# A minibinder against a pyridoxamine 5'-phosphate oxidase N-terminal domain-containing protein

Target sequence, from Pseudomonadota and possibly one domain of the protein: MTNVNLSELYAPPSEMIVKAVLDHLLPFHLSYLKAATFFCLASGSADGLDASPRGGAAGFVHALDSKTVAFADWPGNNRIASLTNLQQDDRIGMLFLFPGLEIFMRINGHAAISTHPELLQALAEGARLPKTAVVVKLDEVLFHCGKAINRAKLWTEEARLDRKALPSPGELVAAITGADSGAAQAMDEGYDTAMRGQLY

Starting binder, 79 residues: FNYKLVFYSVKQSLGPDLARRVIVDYKRAVGDNDFESDDLTVKNEEDFRKIIAVLEKHLAAGEDDPGLKDLIDFLKMFL

Co-folded model of the target and the binder:
Amino acid sequence: MTNVNLSELYAPPSEMIVKAVLDHLLPFHLSYLKAATFFCLASGSADGLDASPRGGAAGFVHALDSKTVAFADWPGNNRIASLTNLQQDDRIGMLFLFPGLEIFMRINGHAAISTHPELLQALAEGARLPKTAVVVKLDEVLFHCGKAINRAKLWTEEARLDRKALPSPGELVAAITGADSGAAQAMDEGYDTAMRGQLY
Amino acid sequence: FNYKLVFYSVKQSLGPDLARRVIVDYKRAVGDNDFESDDLTVKNEEDFRKIIAVLEKHLAAGEDDPGLKDLIDFLKMFL
């Protein structure tokens, strides 16, 4: 099979783009981290890759020094699979989205899972203490243009989906399990309760 | 800035011998008599400035720990 030769299709990045990839945090990266409420976490193992969402209050990803960030792990969807991956292969990718802004920030590095009590206490949300924290030693940080956001019109009312235009979580589970519409509705009510109250 | 994280920043950035000496000097500066533990608590901006001053004193004394200057520069971004 013939592999596509990407160097024949794409120019090298400009010198400015290369210089804009840093191996440490500057004040403007810290400003973005302070505002950040959401990122996608990339991890993997010999068994494959995973991407999972992470969200929190503004600043939930904390800079510990110019080359280290940390965030608490909270209950939610399948986040334990990401932790399991990081114990097998510590490489991590972080893709930050900033609602309303046409820019991304990316952090790539190496992660360790920590249960150090003083770190967990510092990352607590009110009275809620996380069971673990992810500590990332940063290999690179860069800003990424938001053309994909603009193509998607992601932060606009036009892009907003009607909940009823797509199957509900309960309808999806019922279709997989063979359950009826009454069970689907009950599952949707449970889902809604969890989304409001089981964040931490 | 979350001052509770300064403890971890010091231990992460510095070699263990220097980190312990910095913690002891900081505890003296803030009047914390618990010298046997490695616990480090920074409560407010006044204490934050004191830990930075302790770090700067060690740098001025010729400590060659590669993380020392970087840690000072990082923490000073929050002043």

The site on the target comprised a strand running from His62 to Asp65 and two helical patches, one bearing Glu118, Leu119 and Ala122, the other Pro27 and Leu30. In the starting design, binder helix 1 lay against the strand and the Ala122 patch, as did Asn2 in the loop before it. Binder helix 4 spanned the strand and the Leu30 patch.

All structures and outcomes described here were computed, and none was measured.

## Helix 4 and the Leu30 patch

The first candidate carried F78E, near the end of binder helix 4, and gave a predicted gain over the start. Phe78 had rested against target Leu30, whereas the glutamate formed a salt bridge with target Lys34. That charge pair probably suited the spot better than a bulky ring, even though binder Ser13 lost its hydrogen bond to target Asp65. The change was carried forward.

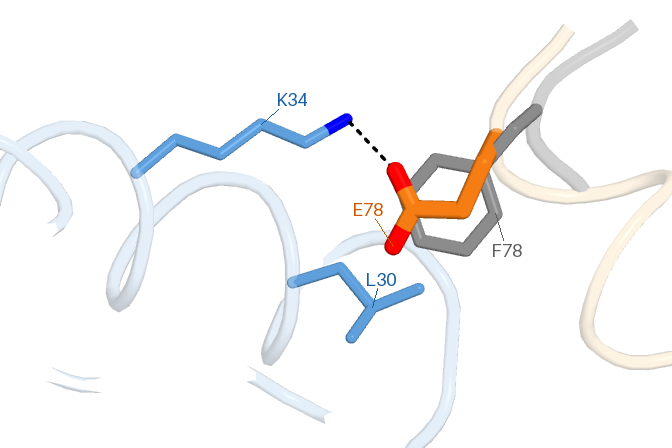
F78E beside target Leu30 and Lys34, with the old side chain in gray, the new one in orange and target residues in blue. Throughout, dashed lines are the polar contacts of just the one model drawn; the text goes by what most predictions agree on, which may be fewer bonds.

D70E, earlier in the same helix, left the prediction about level with the best design so far. Neither acid made a lasting contact with the target, which may be why the extra length mattered little. A hydrogen bond appeared between binder Asn2 and target His62, but Asp70 was retained.

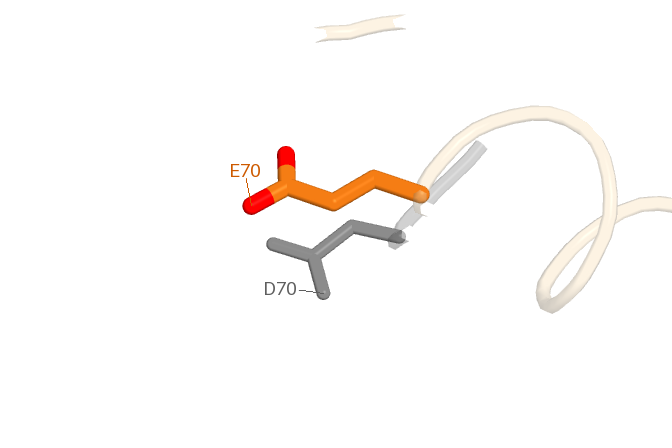
D70E, with no target residue near enough to be drawn.

## Helix 1, the strand and the Ala122 patch

In helix 1, K4W brought a large predicted loss. Lys4 had lain against target Ala122, and with tryptophan there the binder could not be placed reliably. Either the added bulk or the missing charge could have been responsible.

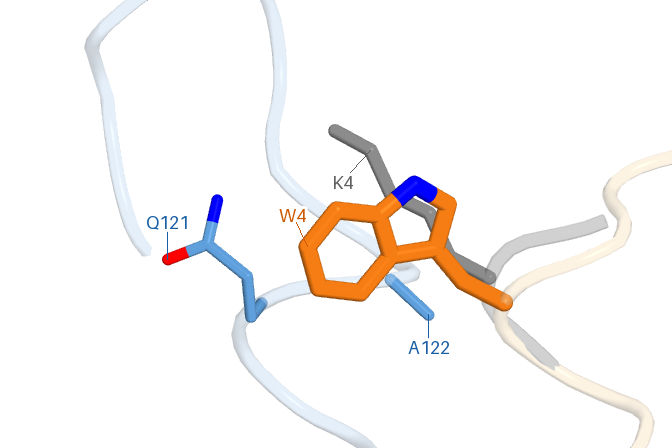
K4W with target Gln121 and Ala122.

The neighbouring change L5F came out as a predicted loss. Leu5 sat among target His62, Leu64 and Ala122, and phenylalanine kept those partners while also reaching Leu119 and Leu123. However, binder Asn2 lost both its contact with target His62 and its hydrogen bond to the backbone of Ala122. The larger ring seems to have made its new contacts at a neighbour's expense.

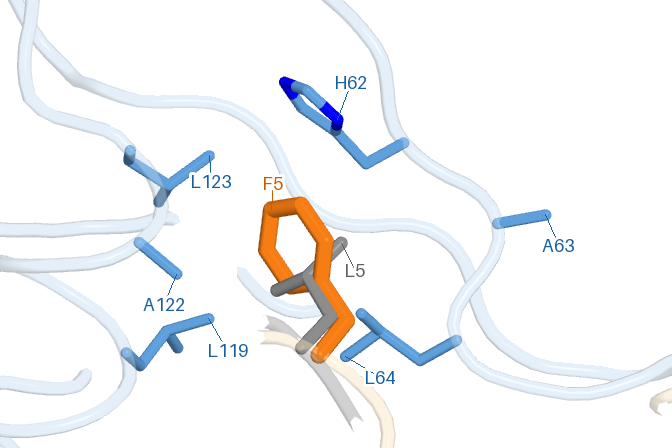
L5F among target His62, Leu64, Leu119, Ala122 and Leu123.

One turn along helix 1, S9I produced a large predicted gain. Serine had made a hydrogen bond to the backbone of target Leu64, and isoleucine packed against that leucine instead. Binder Tyr8 also gained contact with target Glu118, and binder Lys11 formed a salt bridge to the same residue. Nonpolar packing on Leu64 may have seated the whole helix better. This candidate, with Glu78 and Ile9, became the best design so far.

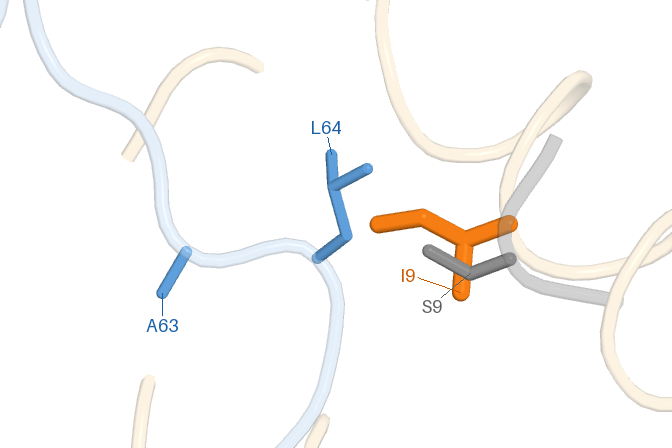
S9I next to target Ala63 and Leu64.

At the same position, I9W resulted in a large predicted loss. Tryptophan still touched target Leu64, extended to Asp65 and Thr68, and made a hydrogen bond to Asp65. Meanwhile binder Tyr8 came away from target Leu64, suggesting that the big ring disturbed packing that isoleucine had allowed. Ile9 stayed.

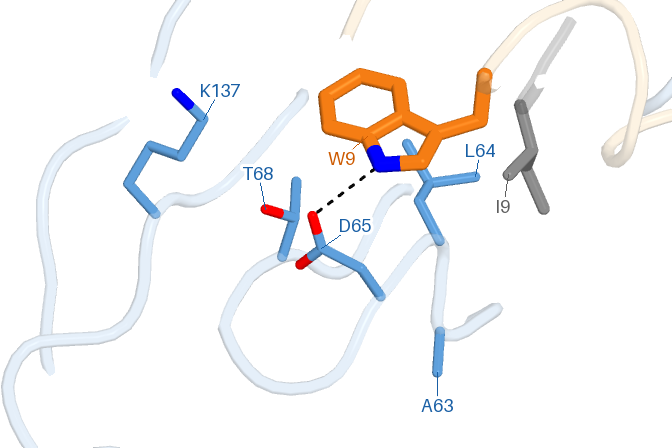
I9W with target Ala63, Leu64, Asp65, Thr68 and Lys137.

The candidate with L5V showed a predicted loss. Valine reached target Leu64 but gave up leucine's contacts with His62 and Ala122, and a new hydrogen bond from binder Asn2 to target His62 did not make up the difference. With both a larger and a smaller side chain faring worse, leucine appeared well matched to this space.

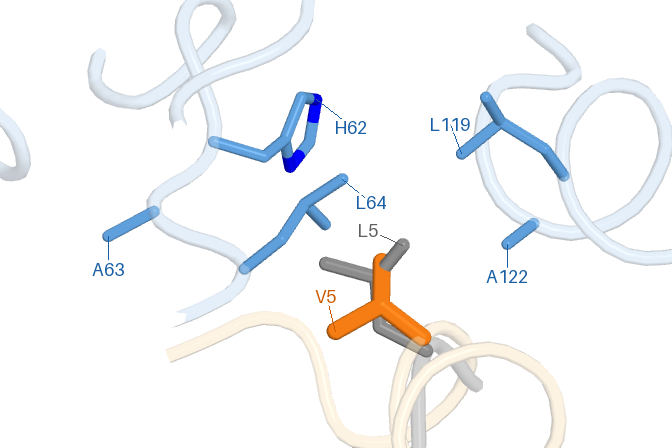
L5V among target His62, Leu64, Leu119 and Ala122.

K4M led to a large predicted loss. Methionine preserved lysine's contact with target Ala122 and added Gln121, so the contacts did not explain the result. Methionine is long and flexible like lysine but uncharged like tryptophan, which pointed to the missing positive charge as a possible common cause.

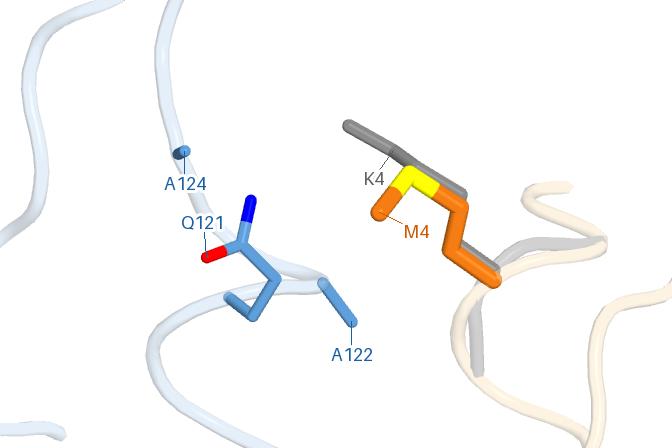
K4M near target Gln121, Ala122 and Ala124.

## Helix 4 against the strand

For F74R, in binder helix 4, the outcome was a large predicted loss. Phe74 had covered target Leu30, Ala63, Leu64 and Asp65, linking a helical patch to the strand. The arginine variant had no dependable binding arrangement. A charged group was probably a poor substitute for an aromatic ring on this largely nonpolar surface.

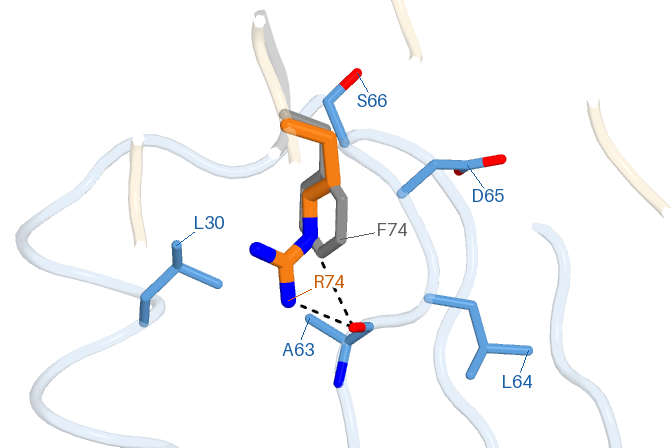
F74R with target Leu30 and the stretch from Ala63 to Ser66.

## The N-terminal loop and His62

N2W, in the loop leading into helix 1, gave a large predicted loss. Asn2 had leaned on target His62 while forming a hydrogen bond to the backbone of Ala122. With tryptophan, the binder's position became uncertain, perhaps because so large a ring could not reproduce that compact polar link.

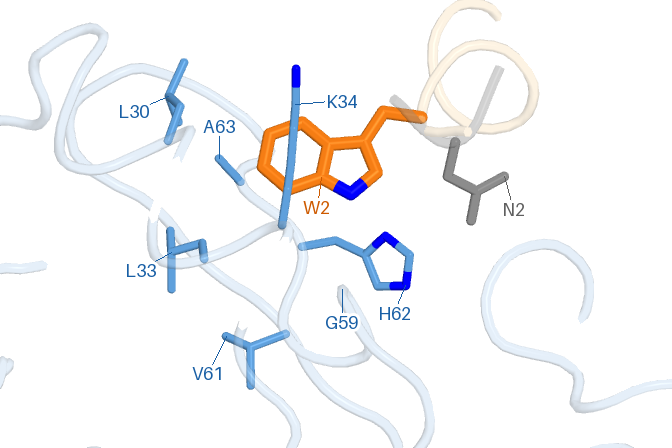
N2W with target residues including Leu30, Lys34, His62 and Ala63.

Putting leucine there, N2L, also caused a large predicted loss, and no trustworthy complex emerged. Leucine is close to asparagine in size, but its side chain cannot form hydrogen bonds. Bulk alone was therefore unlikely to account for the sensitivity of this position.

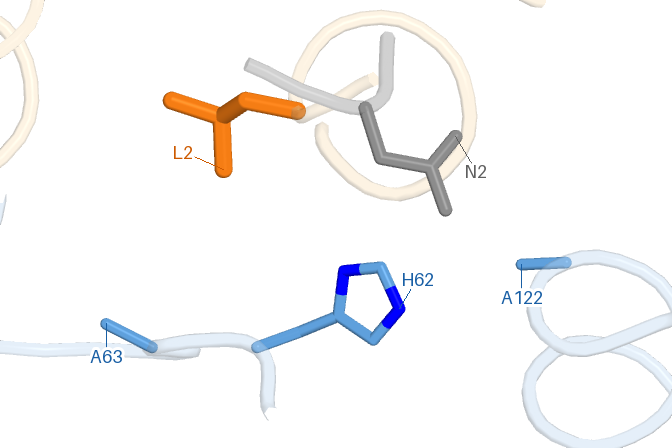
N2L beside target His62, Ala63 and Ala122.

## Helix 1 along Glu118 and Ala122

The helix 1 change Y8D registered a large predicted loss. Tyr8 had lain across target Leu64, His116, Glu118 and Leu119, and the aspartate variant could not be positioned with confidence. The change removed a broad packing surface and would have put a negative charge near Glu118, and either effect may have contributed.

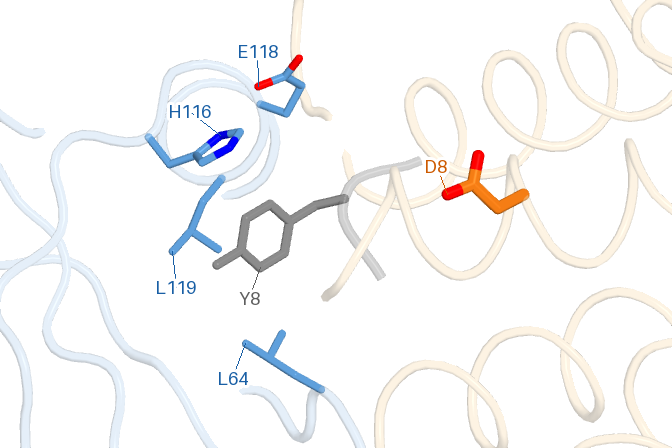
Y8D laid onto the earlier design's pose, with target Leu64, His116, Glu118 and Leu119.

Next door, F7S earned a predicted gain. Phe7 had pressed against target Glu118, whereas serine made a hydrogen bond to it. Binder Lys11 now packed against that glutamate as well as pairing with its charge. A small hydroxyl plausibly suited the carboxylate better and left the lysine more room. Ser7 joined Ile9 and Glu78 in the best design so far.

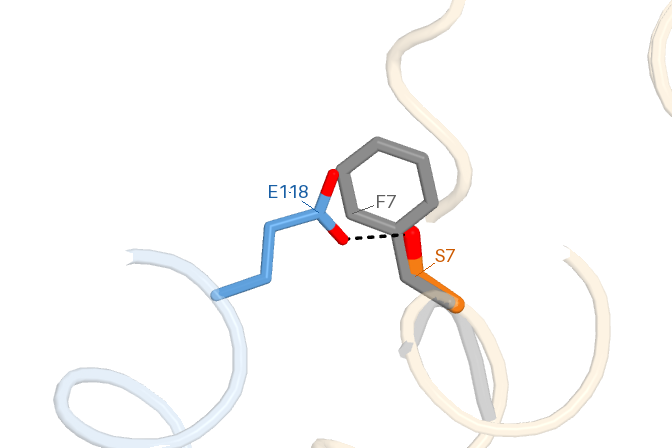
F7S beside target Glu118.

With K4R, the prediction was essentially unchanged. Arginine maintained the contact with target Ala122 and added a hydrogen bond to its backbone, without evident benefit. That it was tolerated where methionine and tryptophan were not supported a role for positive charge, although no salt bridge was seen from this position. Lys4 was kept.

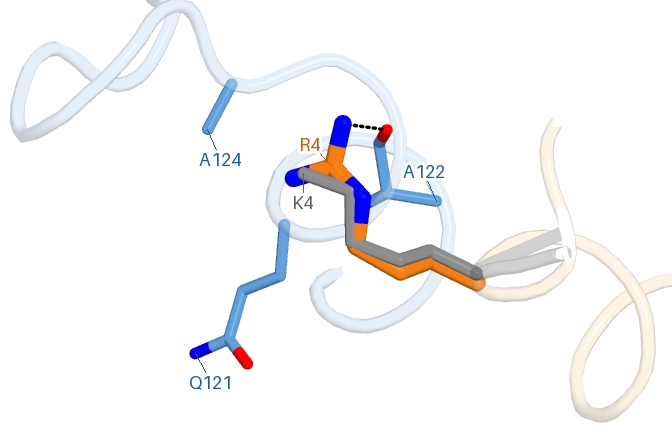
K4R near target Gln121, Ala122 and Ala124.

## The N-terminal loop and the Ala122 backbone

Back in the loop, N2I ended in a large predicted loss. Where asparagine had connected target His62 and Ala122, isoleucine left the binder without a reliable placement. Like leucine, it had no polar side-chain group to offer the target backbone.

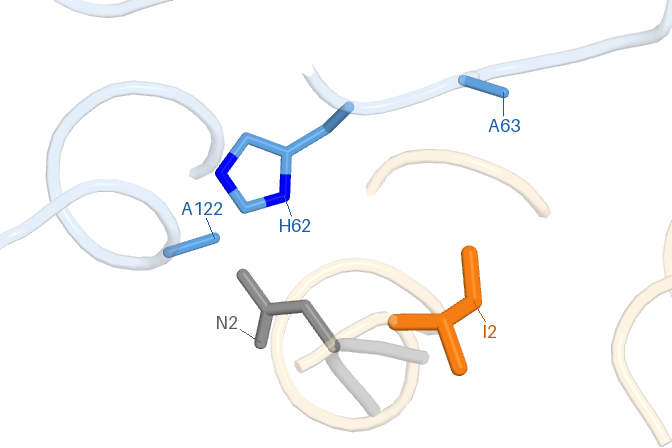
N2I laid onto the earlier design's pose, with target His62, Ala63 and Ala122.

The N2D candidate likewise showed a large predicted loss, and its binding arrangement was unresolved. Aspartate has nearly the shape of asparagine, but it carries a negative charge and lacks the amide's hydrogen-bond donor. Taken together, the variants suggested that the link to target Ala122 depended on a small, neutral donor.

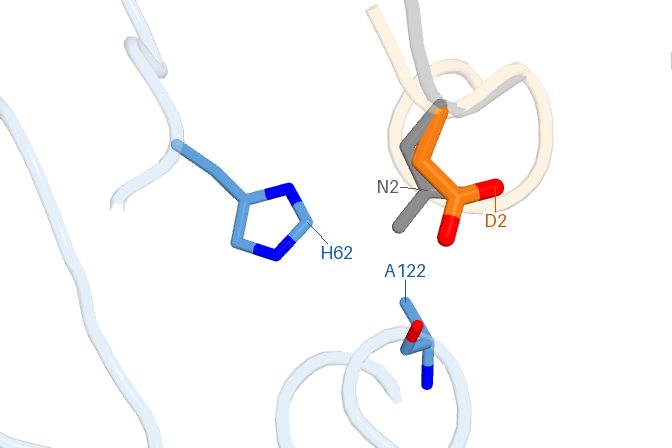
N2D with target His62 and Ala122.

## The whole interface

The best design overall combined F7S, S9I and F78E. It represented a large predicted gain over the start, and its interface was modelled with confidence.

Final sequence: FNYKLVSYIVKQSLGPDLARRVIVDYKRAVGDNDFESDDLTVKNEEDFRKIIAVLEKHLAAGEDDPGLKDLIDFLKMEL

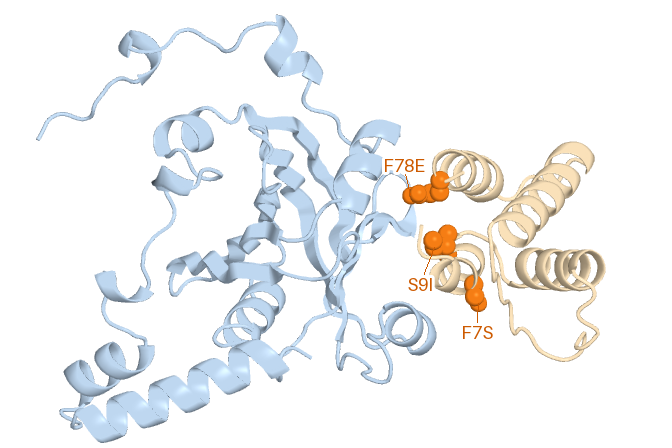
The final complex, with the target in pale blue, the binder in pale orange and the side chains changed by F7S, S9I and F78E as orange spheres.

The predictions favored a closely fitted nonpolar core around target Leu64, supplied by binder Leu5, Tyr8, Ile9 and Phe74. Medium-sized aliphatic side chains did best at positions 5 and 9, and aromatic rings beat the charged replacements tried at 8 and 74. Binder Met77 extended the packing to target Leu26, Pro27 and Leu30, but was never varied.

Around that core, they favored specific polar residues on the binder: asparagine at 2 for the backbone of target Ala122, lysine or arginine at 4, serine at 7 alongside Lys11 for target Glu118, and glutamate at 78 for target Lys34. They argued against replacing Asn2, removing the positive charge at 4, putting charge into the core, shortening Leu5, or fitting large rings at 5 and 9, even when those rings touched more of the target.